# Mutational analysis of a nanobody designed against the toxin YoeB

The starting design is a 120-residue nanobody (VHH) modelled against the strands and neighbouring helices of the bacterial toxin YoeB.

Target sequence: MINKIFTSPEVNKYLEKHNLIQYFKKSVQKLKNEQNTGLDFKKREPKSLNIWSFRITKKYRAWCKRENDILKIYLIDDHQ

Starting design: EVQLVESGGGLVQAGGSLRLSCAASGFISNFNNMYWYRQAPGKEREWVAAILVWDIINYADSVKGRFTISRDNSKNTVYLQMNSLKPEDTAVYYCNVDYMDSSGKVYSYWGQGTQVTVSS

Predicted structure:
Amino acid sequence: MINKIFTSPEVNKYLEKHNLIQYFKKSVQKLKNEQNTGLDFKKREPKSLNIWSFRITKKYRAWCKRENDILKIYLIDDHQ
Amino acid sequence: EVQLVESGGGLVQAGGSLRLSCAASGFISNFNNMYWYRQAPGKEREWVAAILVWDIINYADSVKGRFTISRDNSKNTVYLQMNSLKPEDTAVYYCNVDYMDSSGKVYSYWGQGTQVTVSS
């Protein structure tokens, strides 16, 4: 269960610039409620790097590091 | 460094209301997340409410519908409006603020606490 979520200053600016805040909030609420269907929340290969991702929209993904119940989001990108 | 100053605690009768404030000095625009915790005598500190940088708000089940967290980013202040207070809400209330820098380092700051006492 994810209890704490951090975003870097760069992620915050990206979300504002691309008008993604409302979509991001929906994805985060799903993560906190363990309603991960449709989020594609998974640990990416190679698993030793501790890189996780989840969908914000069909086009955008969030990339993060995970420490137990803490998610540190460091990048948003265009998954086209 | 960063200092957090809580205010608004006090003695109130059951059913009453109080509004807590927590103002931060030093870092006006950098906070990601703001929280309220409370600790009753002889008990472990428990989380009460959270407000994230985009106003994603969560409450502990014990306070839902009675407490409202809010923030004023221009004053770097977080509030807790407490309505329909019960004796079991009696505790020292602490504000906590977190942020993460560009390198991924997390900083966390705590206030000294403000006493809330609810009499029957």
């Amino acid at each position: 269960m994810i209890n704490k979520i951090f975003t870097s200053p760069e992620v915050n600016k990206y979300l504002e610039k691309h008008n993604l805040i409302q979509y991001f909030k929906k994805s985060v609420q799903k993560l906190k409620n363990e309603q991960n269907t449709g989020l594609d929340f998974k640990k990416r290969e190679p698993k030793s790097l501790n890189i996780w991702s989840f969908r914000i929209t069909k086009k955008y993904r969030a990339w993060c590091k995970r420490e137990n119940d803490i998610l540190k989001i460091y990048l948003i990108d265009d998954h086209q | 460094e960063v200092q957090l100053v809580e205010s608004g605690g006090g003695l109130v009768q059951a059913g009453g209301s109080l509004r807590l404030s927590c103002a931060a000095s030093g870092f006006i625009s950098n906070f990601n997340n703001m929280y309220w915790y409370r600790q009753a005598p002889g008990k472990e500190r428990e989380w009460v409410a959270a407000i994230l940088v985009w106003d994603i708000i969560n409450y502990a089940d014990s306070v839902k519908g009675r407490f409202t967290i809010s923030r004023d980013n221009s004053k770097n202040t977080v509030y807790l409006q407490m309505n329909s207070l019960k004796p079991e809400d009696t505790a020292v209330y602490y504000c906590n603020v977190d942020y993460m820098d560009s390198s991924g380092k997390v900083y966390s700051y705590w206030g000294q606490g403000t006493q809330v006492t609810v009499s029957s």

Residues are numbered sequentially along each chain, not by an antibody scheme. The binder's CDR2 lies on the helices, with Trp54 against a patch that includes target Leu15, Ile21 and Phe24. In CDR1, Asn33 hydrogen-bonds to the backbone of target Ile5. CDR3 covers target Phe6, and its Asp98 forms a salt bridge with target Lys4. All structures and binding effects here are computed and would need to be confirmed by experiment. Each step applies a mutation to the incumbent, the best design so far.

## 1. Tyr99Asp

Tyr99Asp in CDR3 reduces predicted binding. The tyrosine only grazes target Phe6, yet the variant cannot be placed reliably on the target. So faint a contact does not explain the loss; the ring may help shape the loop.

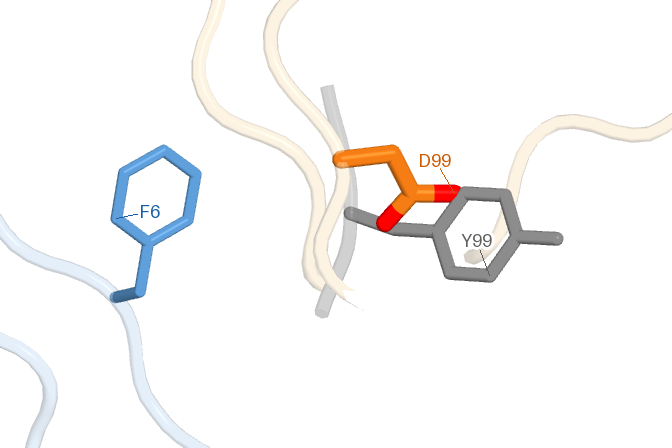
Tyr99Asp beside target Phe6, with the old side chain in gray, the new one in orange and the target in blue. Here and below, any dashes link polar atoms that lie close in one sampled model; some don't hold up in repeat predictions, and the text doesn't count them.

## 2. Asp98Pro

Asp98Pro greatly reduces predicted binding. The CDR3 aspartate pairs with target Lys4 and rests against Phe6, whereas the variant has no dependable binding mode. Proline removes the charge and constrains the backbone, and either could contribute.

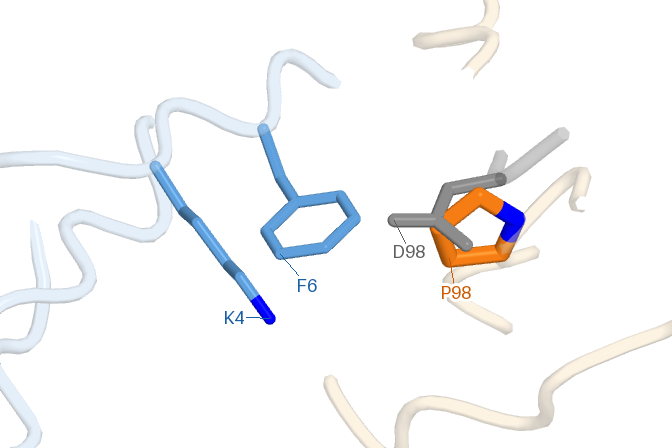
Asp98Pro with target Lys4 and Phe6.

## 3. Met100Tyr

With Met100Tyr, predicted binding is sharply reduced. This CDR3 methionine fits among target Phe6, Ser8 and Lys72. The variant's placement is uncertain, but a rigid ring plausibly fails to fit where a flexible chain does.

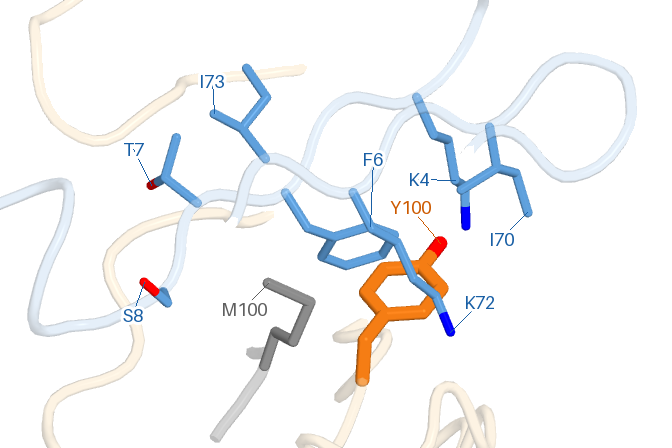
Met100Tyr overlaid on the incumbent's pose, among target residues including Phe6, Ser8 and Lys72.

## 4. Ser102Thr

Ser102Thr reduces predicted binding. The CDR3 serine hydrogen-bonds to target Glu10, and although threonine keeps a hydroxyl, no convincing complex emerges. Branching next to the backbone may be awkward in this part of the loop.

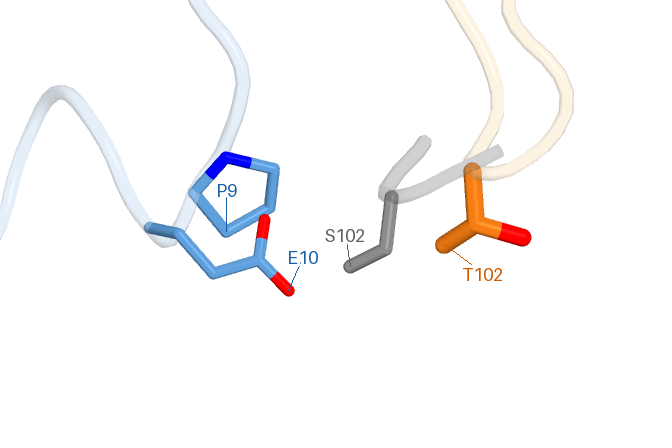
Ser102Thr near target Pro9 and Glu10.

## 5. Ile56Thr

Ile56Thr leaves predicted binding essentially unchanged and is not kept. In CDR2, isoleucine lies against target Lys25 and Val28, while the smaller, more polar threonine makes no lasting contact. That packing appears to contribute little.

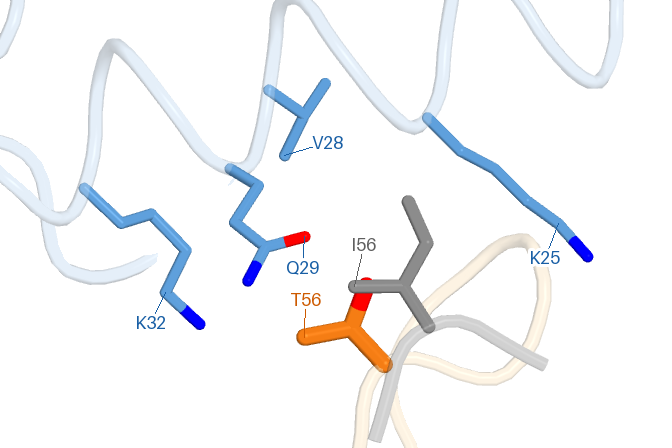
Ile56Thr facing target Lys25, Val28, Gln29 and Lys32.

## 6. Asp101Phe

Asp101Phe causes a large reduction in predicted binding. The CDR3 aspartate merely brushes target Ser8 and Pro9, and the variant has no well-defined position on the target. The contacts leave this unexplained, though a bulky hydrophobic group could disturb the loop.

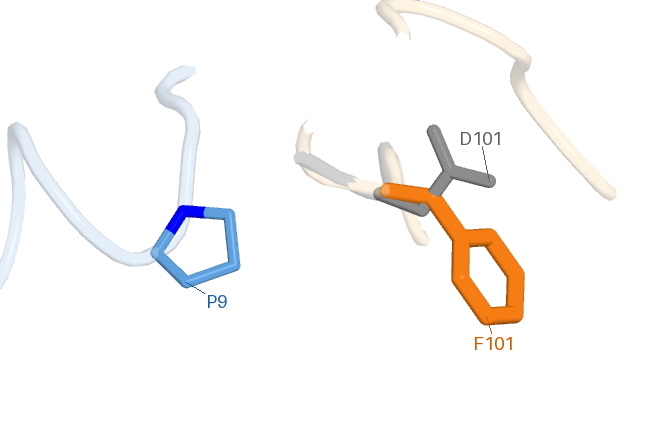
Asp101Phe beside target Pro9.

## 7. Asn58Tyr

After Asn58Tyr, predicted binding is reduced, so the starting design remains the incumbent. The CDR2 asparagine rests on target Lys32. The tyrosine variant cannot be positioned with confidence, perhaps because the site has little room for a ring.

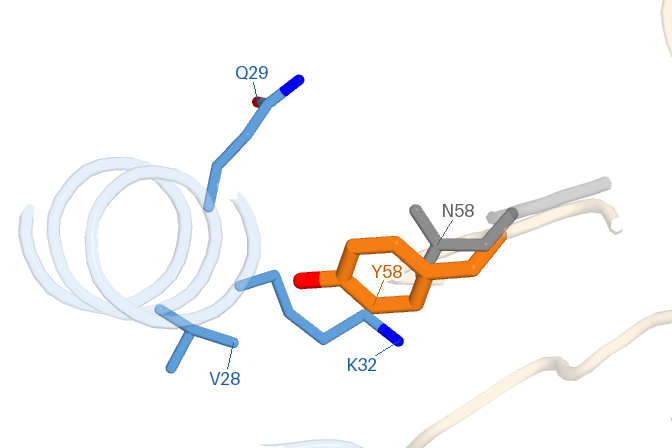
Asn58Tyr with target Val28, Gln29 and Lys32.

## 8. Asp98Glu

Asp98Glu improves predicted binding and gives a new incumbent. Like aspartate, glutamate forms a salt bridge with target Lys4 and lies against Phe6. Since the partners are the same, the gain may come from the extra methylene letting the carboxylate reach the lysine more comfortably.

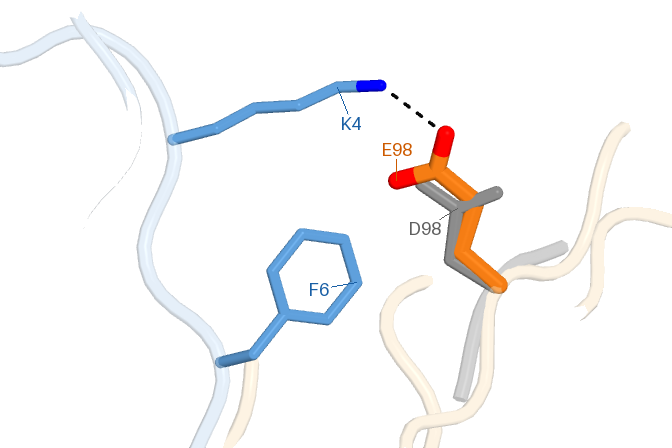
Asp98Glu with target Lys4 and Phe6.

## 9. Ser102Asn

Ser102Asn has no clear effect on predicted binding. Asparagine replaces serine's hydrogen bond to target Glu10 with one to that residue's backbone and packs against Pro9 and Glu10. Binder Tyr99 also settles onto target Pro9. The added contacts bring no net benefit, and serine stays.

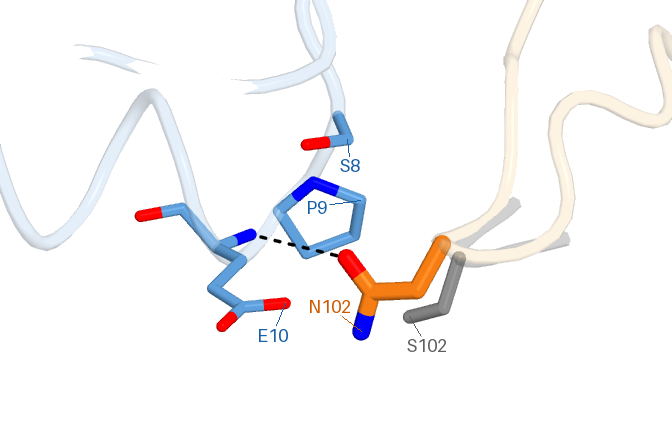
Ser102Asn alongside target Ser8, Pro9 and Glu10.

## 10. Tyr99Ile

Tyr99Ile strongly reduces predicted binding. In the incumbent, the tyrosine only skims target Pro9, and isoleucine holds no persistent contact. With both a charged and an aliphatic replacement faring poorly, a structural role for the tyrosine within the binder seems plausible.

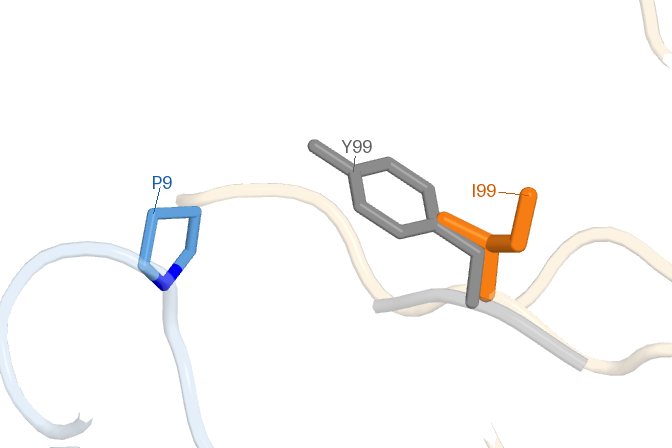
Tyr99Ile near target Pro9.

## 11. Asn58Ser

With Asn58Ser, predicted binding is about the same, and the incumbent stands. The asparagine now hardly reaches target Lys32, and serine has no regular partner. Together with step 7, this suggests that the position tolerates a smaller side chain more readily than a larger one.

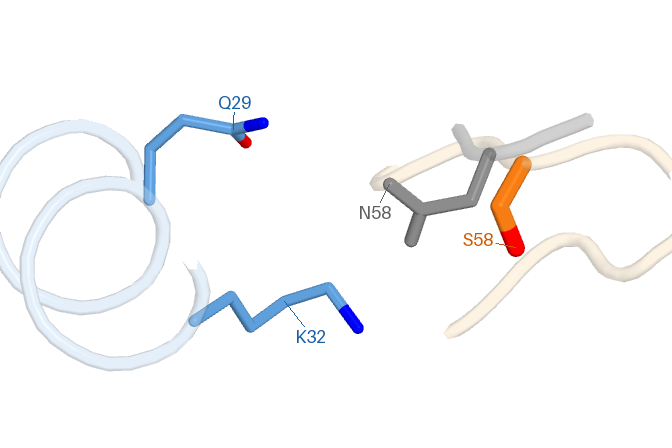
Asn58Ser opposite target Gln29 and Lys32.

## 12. Trp54Tyr

Trp54Tyr improves predicted binding and is carried forward. The CDR2 tryptophan spreads across target Asn12, Leu15, Glu16, Ile21, Phe24 and Lys25. Tyrosine keeps the hydrophobic centre of that patch (Leu15, Ile21 and Phe24) and adds a hydrogen bond to Asn12. Elsewhere, binder Asn32 gains a hydrogen bond to target Thr7. A smaller ring tipped with a hydroxyl seems to suit a nonpolar surface with a polar rim.

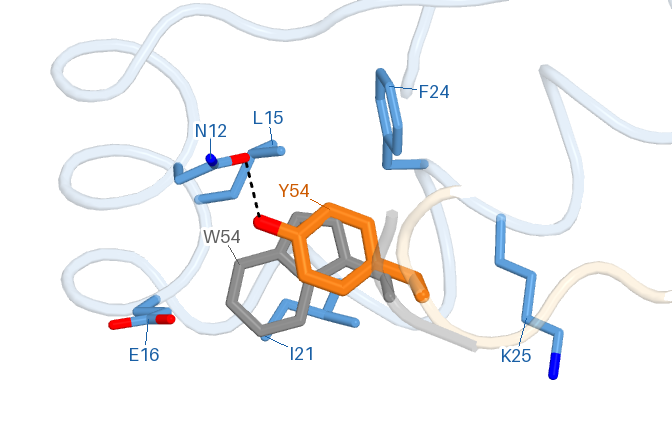
Trp54Tyr among target Asn12, Leu15, Glu16, Ile21, Phe24 and Lys25.

## 13. Asn32Ile

Asn32Ile in the binder's CDR1 leaves predicted binding effectively unchanged and is set aside. Asparagine touches target Phe6 and hydrogen-bonds to the backbone and side chain of Thr7; isoleucine keeps none of this. New packing of binder Phe31 on target Asn12, and of binder Tyr35 on target Lys4, may compensate.

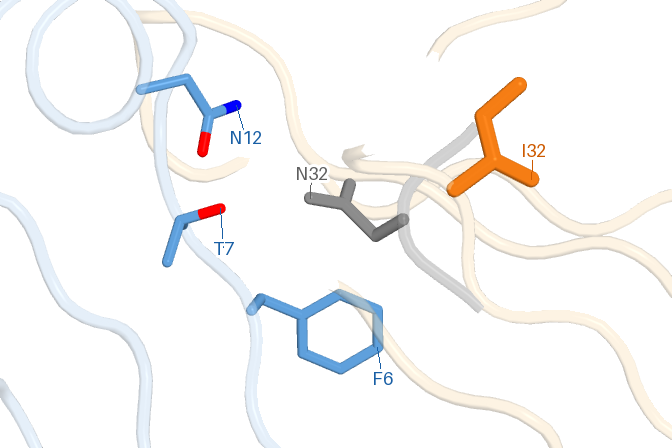
Asn32Ile with target Phe6, Thr7 and Asn12.

## 14. Leu52Asn

Leu52Asn makes no appreciable difference to predicted binding and is not adopted. The CDR2 leucine leans on target Lys32, whereas asparagine finds no stable partner. Nonpolar contact with this lysine appears dispensable.

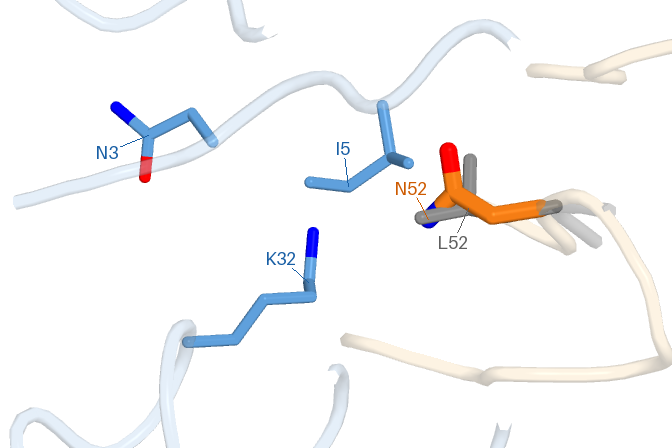
Leu52Asn near target Asn3, Ile5 and Lys32.

## 15. Leu52Glu

Leu52Glu greatly improves predicted binding, and the variant becomes the incumbent. Where leucine simply touches target Lys32, glutamate forms a salt bridge with it and hydrogen-bonds to the backbone of target Ile5. Reach and negative charge probably give it what asparagine lacks.

The CDR1 contacts also shift. Binder Asn32 loses its hold on target Phe6 and Thr7, while binder Phe31 and Tyr35 come to rest on target Asn12 and Lys4, respectively.

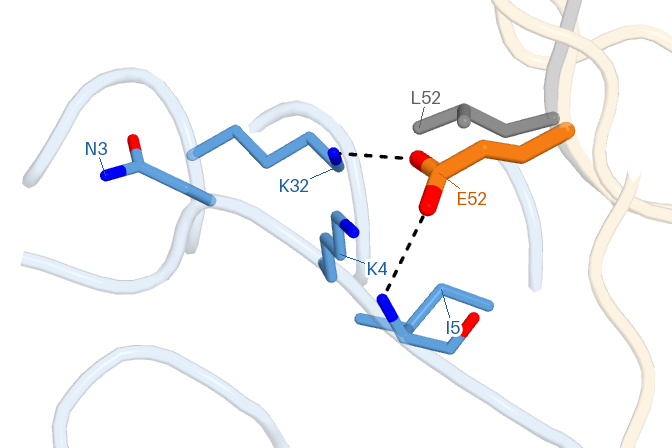
Leu52Glu with target Asn3, Lys4, Ile5 and Lys32.

## 16. Tyr35Arg

With Tyr35Arg in CDR1, predicted binding stays about level, and tyrosine is retained. Both side chains lie against target Lys4, but arginine brings a positive charge close to the lysine's own. The preserved packing may matter more here than the expected repulsion.

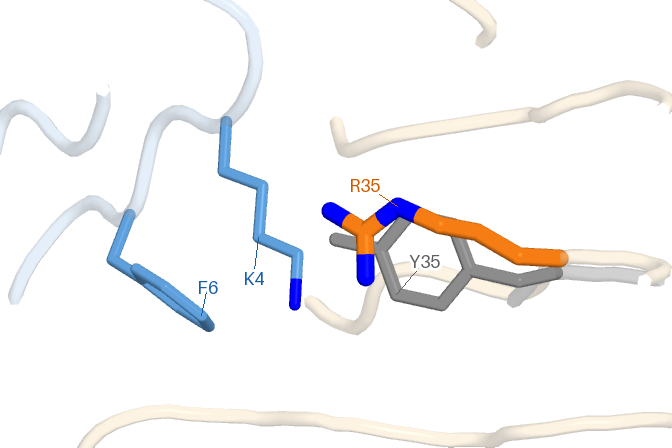
Tyr35Arg beside target Lys4 and Phe6.

## 17. Glu52Gln

Glu52Gln reduces predicted binding, so glutamate stays. Glutamine keeps the hydrogen bond to the target backbone at Ile5 and adds another at Asn3, but loses the salt bridge with target Lys32. Binder Asn32 regains contact with target Phe6 and the Thr7 backbone, while binder Phe31 leaves target Asn12. Binder Tyr54 also loses its bond to the target Asn12 backbone and its packing on Lys25. Because glutamine and glutamate are nearly the same size, charge is the likely cause.

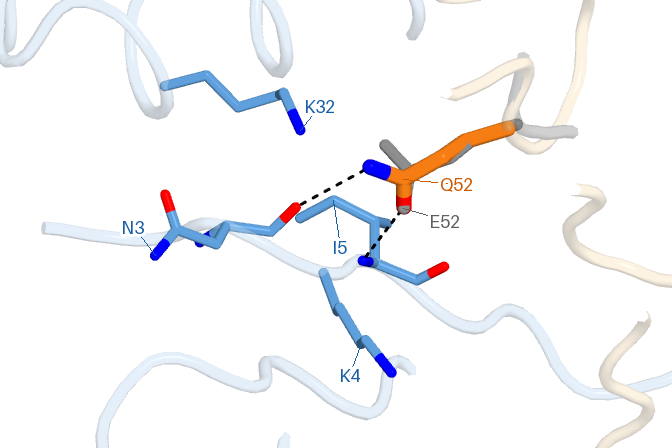
Glu52Gln with target Asn3, Lys4, Ile5 and Lys32.

## 18. Phe31Leu

Phe31Leu leaves predicted binding roughly unchanged and is not kept. The CDR1 phenylalanine touches target Asn12 and Glu16, while leucine reaches only Asn12. The ring's wider coverage of this polar edge seems to add little.

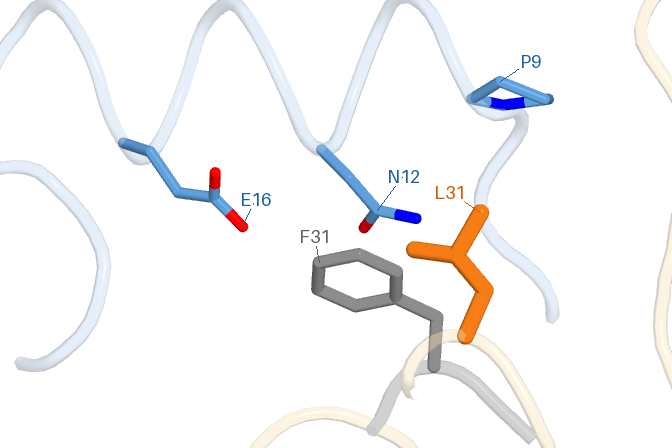
Phe31Leu near target Pro9, Asn12 and Glu16.

## Final design

The best design carries Leu52Glu+Trp54Tyr+Asp98Glu. Its predicted binding is greatly improved over the start, and its interface is modelled with confidence.

Final sequence: EVQLVESGGGLVQAGGSLRLSCAASGFISNFNNMYWYRQAPGKEREWVAAIEVYDIINYADSVKGRFTISRDNSKNTVYLQMNSLKPEDTAVYYCNVEYMDSSGKVYSYWGQGTQVTVSS

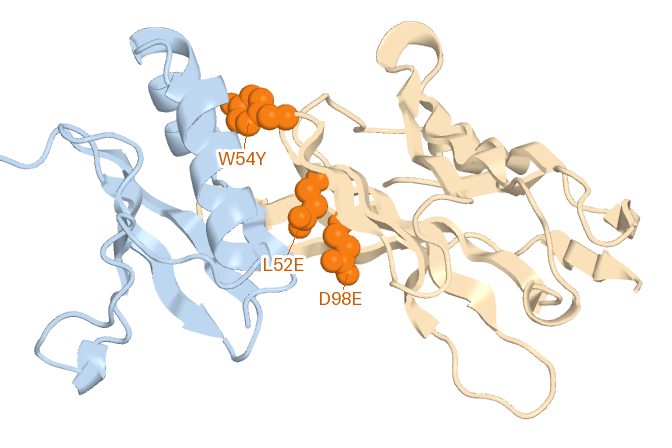
The final complex, with the target in pale blue, the binder in pale orange and the Leu52Glu+Trp54Tyr+Asp98Glu side chains as orange spheres.

## What YoeB wants from a binder

The predictions favor acidic side chains that reach the target's lysines: glutamate at binder position 52 for Lys32 and the Ile5 backbone, and at 98 for Lys4. At binder position 54 they favor tyrosine, which in the final model covers target Leu15, Ile21 and Phe24 while hydrogen-bonding to Asn12 and Glu16. In CDR3, they support keeping the flexible Met100 against target Phe6 and a small polar residue, serine or asparagine, at 102 beside target Glu10.

Binder Tyr99 and Asp101 are best retained despite their faint contacts. The predictions also argue against proline at binder position 98, tyrosine at 58 or 100, threonine at 102 and loss of the charge at 52. Binder positions 31, 32, 35 and 56 each tolerate the replacement tested, so a modelled contact alone is a poor guide to how much a residue matters.